# Fitting a nanobody to a winged helix domain

A leucine near the end of a helix lies within reach of all three binding loops of a nanobody. It belongs to the target, a winged helix-turn-helix domain-containing protein from Candidatus Marinimicrobia. Every structure and outcome here is a computational prediction, with nothing measured experimentally.

The target sequence, possibly one domain of the protein: MSKMKITQCSQVLNHMLNFGGITSMQAFKAYGITRLSARIHDLEKAGFEISHEVVVQDDGIHYTRYKLKKEYSLGDYIKNRVAKELG

The starting nanobody: EVQLQASGGGLVQAGGSLRLSCAASGRISIGRVFAWFRQAPGKEREFVTAIQWIFGNPSYTDSVKGRFTISRDNAKNTVYLEMNSLKPEDTAVYYCATRRPGGGTDYSNPSLYDYWGQGTQVTVSS

Numbering runs sequentially along each chain, not by an antibody scheme. The leucine is target L17, flanked by N14, N18 and F19, and a second target stretch, E71 to Y77, completes the site. Each trial makes one or more swaps in the incumbent, the best nanobody so far, and is ranked against it.

## Around the target's L17

Trial 1 tries I30F in CDR1, and it ranks worse. The original isoleucine nestles against target L17, Y72 and Y77, with a backbone hydrogen bond to Y72. Phenylalanine keeps these contacts and reaches target L13, but binder R27 loses its packing against target S73. The larger ring may nudge the loop out of place.

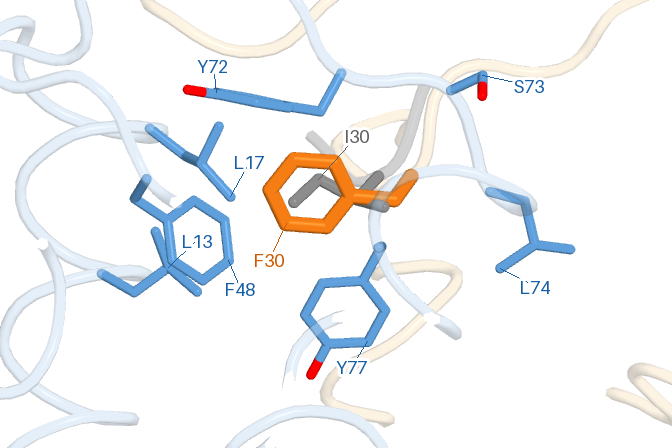
I30F, with the old side chain in gray, the new one in orange, and target residues including L13, L17, Y72 and Y77 in blue. The close-ups each come from a single predicted structure, whose polar contacts are dashed; a bond that most other predictions lack is treated as absent in the text.

Trial 2 combines F55V, P101T and G104Q and ranks far worse. In the incumbent, F55 of CDR2 lies along target S10, L13, N14 and L17. In CDR3, P101 grazes target L17 and E71, while G104 bonds backbone to backbone with target N18. The variant cannot be placed reliably on the target, and no single swap can be blamed.

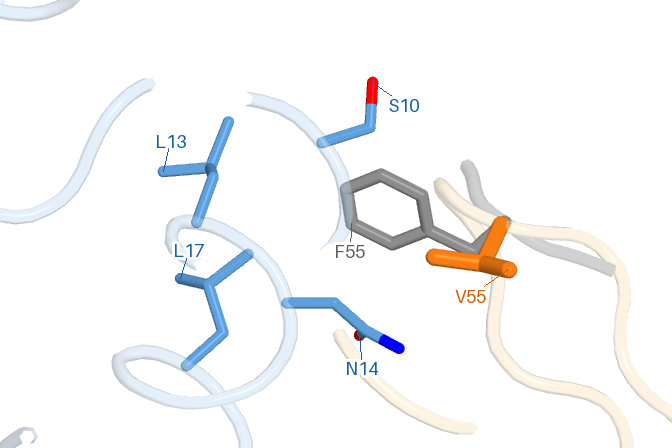
F55V laid onto the earlier design's pose, beside target S10, L13, N14 and L17.

With G31L in CDR1, trial 3 ranks far worse. The glycine only brushes target L17, yet leucine leaves the complex without a dependable predicted structure. There may be no room for a side chain, or the loop may need a bend that glycine makes easily.

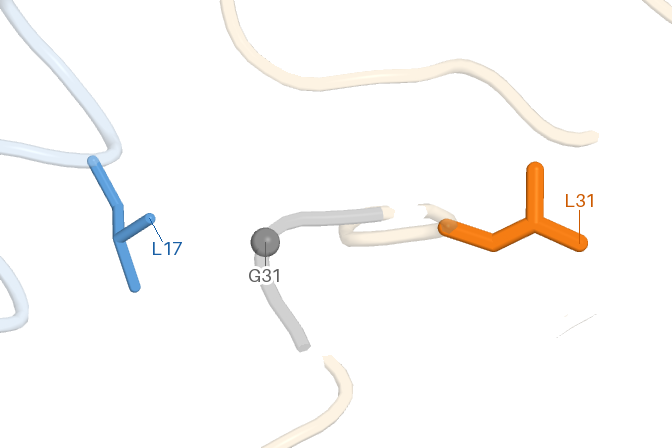
G31L overlaid on the earlier design's pose, next to target L17.

## The rim at F19, S73 and Y77

Trial 4 pairs I54L with T105I and ranks better, so both enter the incumbent. Binder position 54, in CDR2, goes from skimming target L74 to resting against Y77. Position 105, in CDR3, still meets target N18 and F19, now with a greasier side chain that plausibly suits the aromatic ring. Meanwhile, target L74 gains a contact with binder I30 and loses its backbone bond to binder I28. Either swap, or both, could account for the gain.

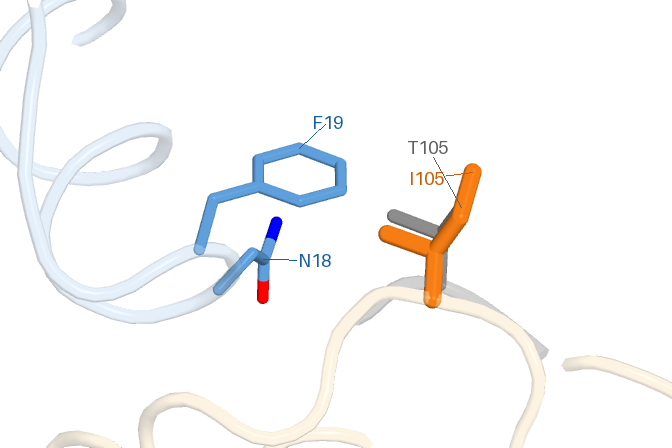
T105I beside target N18 and F19.

R27Y, in trial 5, ranks better and is carried forward. The CDR1 arginine leans on target S73 and forms a salt bridge with D76. Tyrosine gives up the bridge but stays against S73 and hydrogen-bonds to its backbone. Exposed salt bridges are often worth little in water, so a stiffer side chain with a well-placed hydroxyl may be a good trade.

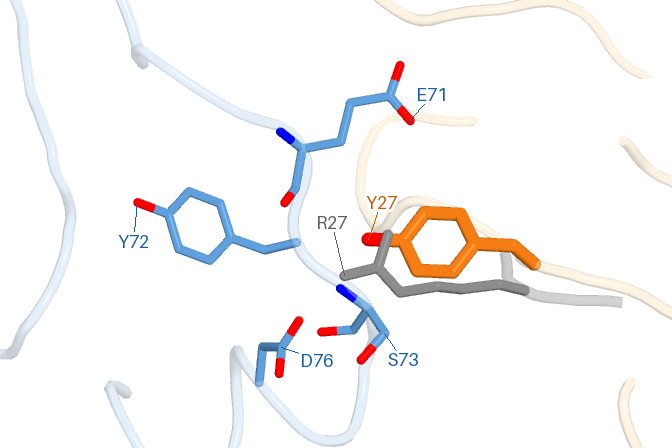
R27Y with target E71, Y72, S73 and D76.

Trial 6 makes G31N and L54I, and the pair ranks far worse. The incumbent has G31 just touching target L17 and L54 against target Y77, whereas the variant has no convincing placement. Isoleucine at 54 is tolerated in the starting design, so suspicion falls mainly on the lost glycine, as in trial 3.

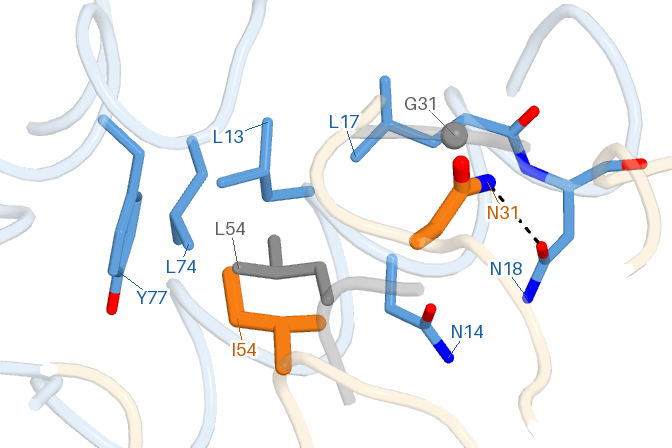
L54I and G31N among target residues including L17, L74 and Y77.

## The hydrophobic patch and the helix face

In trial 7, I30V with F55Q ranks about the same, and the incumbent stays. Valine keeps the backbone bond to target Y72 and the packing with L17 and Y77, while exchanging packing at Y72 and S73 for L74. Glutamine at 55 retains target N14 but loses S10. Target E71 also picks up a hydrogen bond from binder S29 and a contact with binder P101.

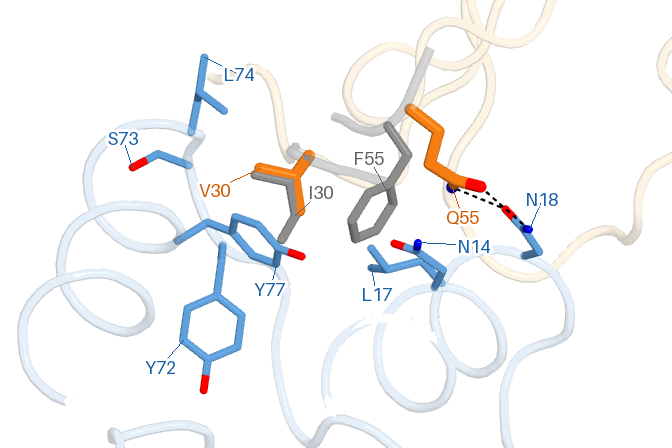
I30V and F55Q near target residues including N14, L17, Y72, L74 and Y77.

Trial 8 takes I30V alone, which ranks far worse. Valine holds the backbone bond and sits against target Y72, S73 and L74, but loses isoleucine's contacts with L17 and Y77. One carbon shorter, it seems to span this patch less dependably. Trial 7 differs only by F55Q, so that glutamine evidently compensates when valine is present.

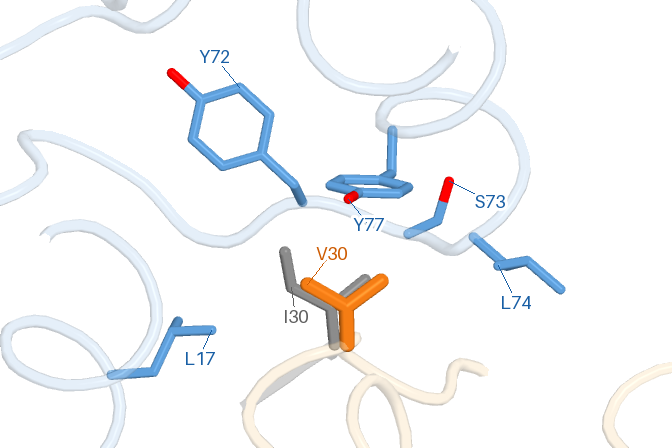
I30V with target L17, Y72, S73, L74 and Y77.

## The helix end and the E71 loop

The CDR3 swaps G102L and G104R rank far worse in trial 9. The glycines make main-chain hydrogen bonds to the backbone of target L17 and N18, respectively. With both replaced, no trustworthy arrangement emerges. Such bonds need a close approach, which bulky side chains could obstruct.

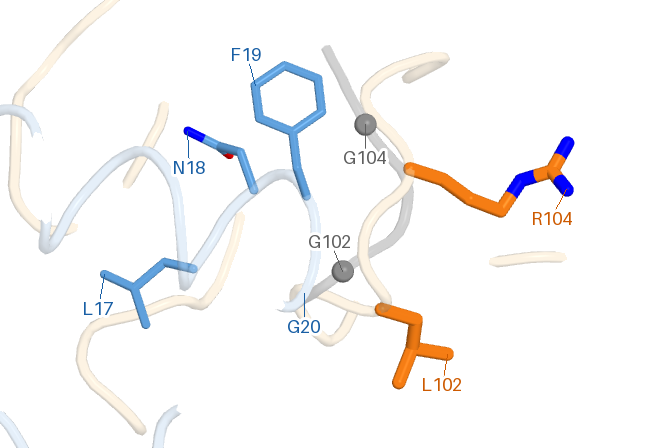
G102L and G104R beside target L17, N18, F19 and G20.

Trial 10 brings together Y27I, F55S and G102K, and it ranks far worse. The swaps remove the tyrosine bonded to target S73, the ring lying on target S10 and N14, and the glycine bonded to target L17. The modelled complex is too uncertain to show which loss matters most.

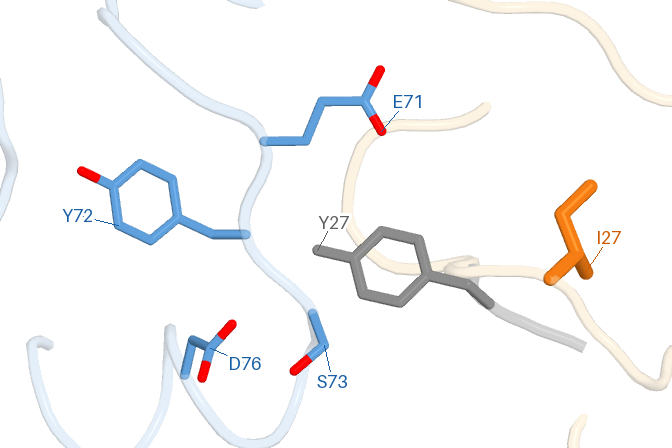
Y27I laid onto the earlier design's pose, with target E71, Y72, S73 and D76.

Y27R and N57Y make up trial 11, which ranks far worse. Arginine recovers its salt bridge to target D76 at the cost of the hydrogen bond to the S73 backbone. Binder position 57, in CDR2, hardly reaches target N14 with either side chain. The direction agrees with trial 5, but the contacts do not explain the size of the drop.

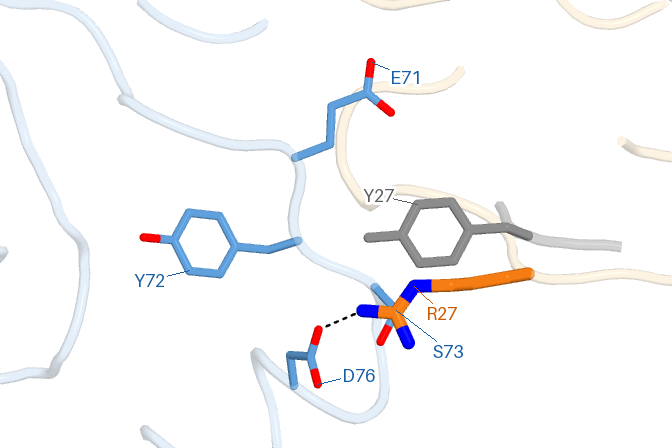
Y27R near target E71, Y72, S73 and D76.

Trial 12, with S29K, Q52L and F55T, ranks far worse. Beforehand, binder S29 rests against target E71, binder Q52 hydrogen-bonds to target N18, and binder F55 covers target S10 and N14. Afterward, the nanobody's position is unresolved. Leucine cannot supply glutamine's side-chain hydrogen bond, though that is only one possible cause.

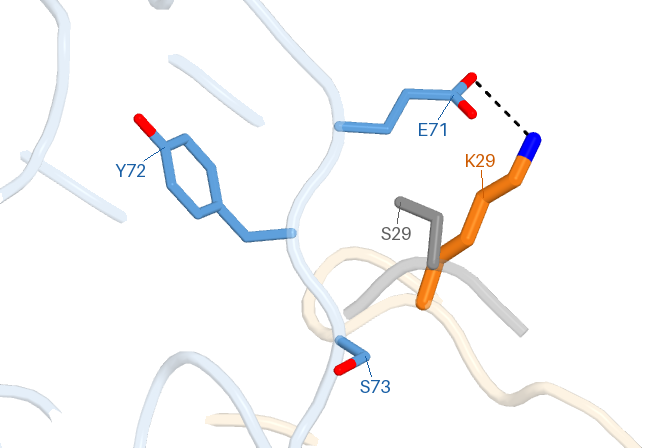
S29K beside target E71, Y72 and S73.

For trial 13, F55H joins G102L, and the design ranks far worse. Histidine puts a more polar ring where phenylalanine meets target S10 and N14, and leucine replaces the glycine bonded to target L17. The new contacts cannot be read with confidence. Losing G102, as trials 9 and 10 also do, is a plausible cause.

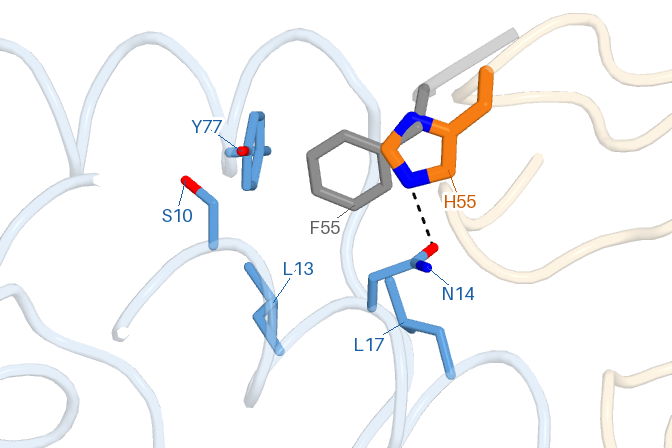
F55H with target S10, L13, N14, L17 and Y77.

## Around the target's N18

Trial 14 introduces F55Q, G103L and L112K, ranks better and becomes the incumbent. Glutamine at 55 lets go of target S10, stays against N14 and adds a hydrogen bond to N18, a natural pairing between amides. Leucine at 103 preserves the glycine's backbone bond to target N18, while position 112 has no lasting target contact before or after. The new bond and the comparison of trials 7 and 8 point toward F55Q, although this trial does not isolate it.

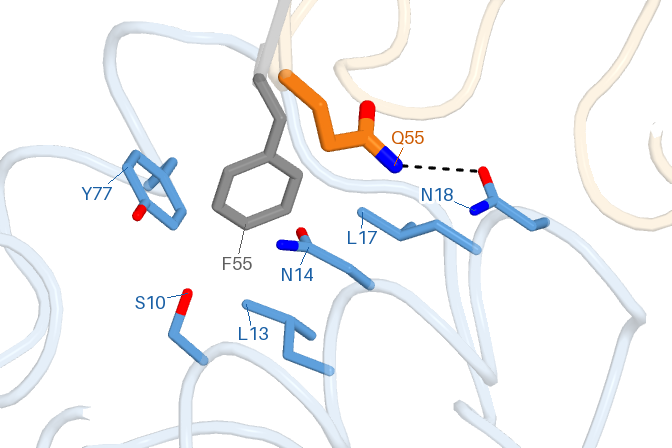
F55Q among target residues including S10, N14, L17 and N18.

G102F, the sole swap of trial 15, ranks far worse. Glycine bonds to the backbone of target L17, and with phenylalanine in its place the prediction settles on no clear complex. Here the damage traces to position 102 alone, even though neighboring position 103 accepts a leucine.

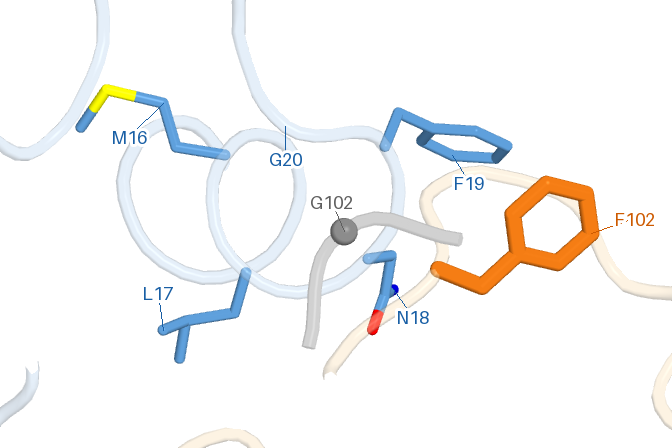
G102F overlaid on the earlier design's pose, beside target M16 through G20.

Trial 16 applies Y27L, L54Y and L103I and ranks far worse. In this incumbent, Y27 hydrogen-bonds to the backbone of target E71 and S73, which a leucine side chain cannot do. The other swaps put a larger residue next to target Y77 and add branching near the main chain that bonds to target N18. Any of these could hurt, and there is no reliable structure to tell them apart.

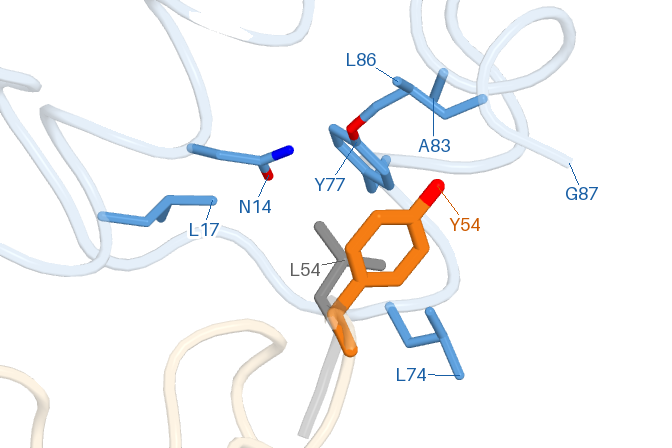
L54Y with target residues including N14, L17, L74 and Y77.

In trial 17, G102I ranks far worse. Replacing the glycine that bonds to target L17 again leaves the nanobody without a credible placement. Every variant with leucine, lysine, phenylalanine or isoleucine here fares alike, suggesting a limit set by space or backbone shape. Small replacements remain untested.

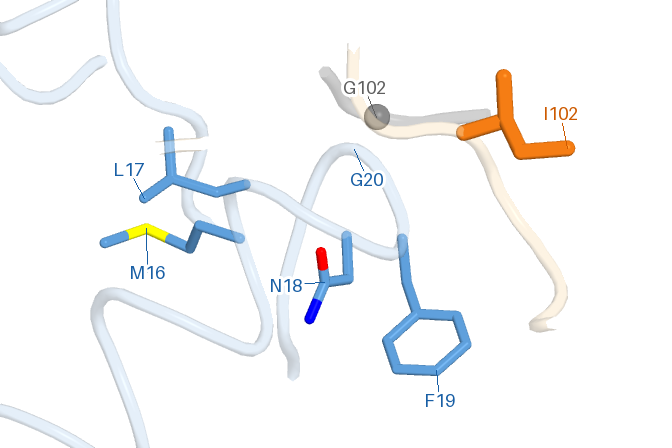
G102I beside target M16, L17, N18, F19 and G20.

## What this target wants

The best design is that of trial 14. It carries R27Y, I54L, F55Q, G103L, T105I and L112K, ranks far better than the start and has a confidently predicted interface.

Its sequence: EVQLQASGGGLVQAGGSLRLSCAASGYISIGRVFAWFRQAPGKEREFVTAIQWLQGNPSYTDSVKGRFTISRDNAKNTVYLEMNSLKPEDTAVYYCATRRPGLGIDYSNPSKYDYWGQGTQVTVSS

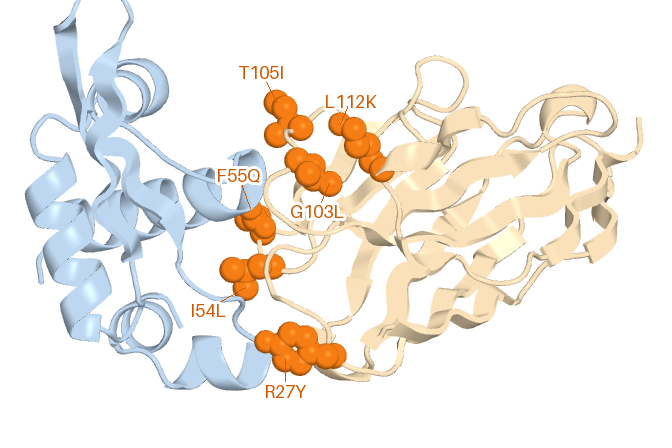
The whole final complex, with the target in pale blue, the binder in pale orange and the side chains that differ from the start as orange spheres.

The predictions favor medium-sized aliphatic side chains on the hydrophobic surfaces. Binder I30 spans target L17, Y72, L74 and Y77, binder L54 meets target Y77, and binder I105 lies against target N18 and F19. Around these, they favor polar partners: tyrosine at 27 for the backbone of target E71 and S73, and glutamines at 52 and 55 for target N18. Binder R100 keeps a salt bridge to target E71, though no trial tests it.

In CDR3, the main chain at 102 to 104 holds the backbone of target L17 and N18. The predictions favor keeping glycine at 102, and also at 31 in CDR1. Glycine is the cautious choice at 104, which is only ever changed alongside other positions. They argue against phenylalanine at 30, valine there without Q55, and treating a glycine at the interface as spare room to fill.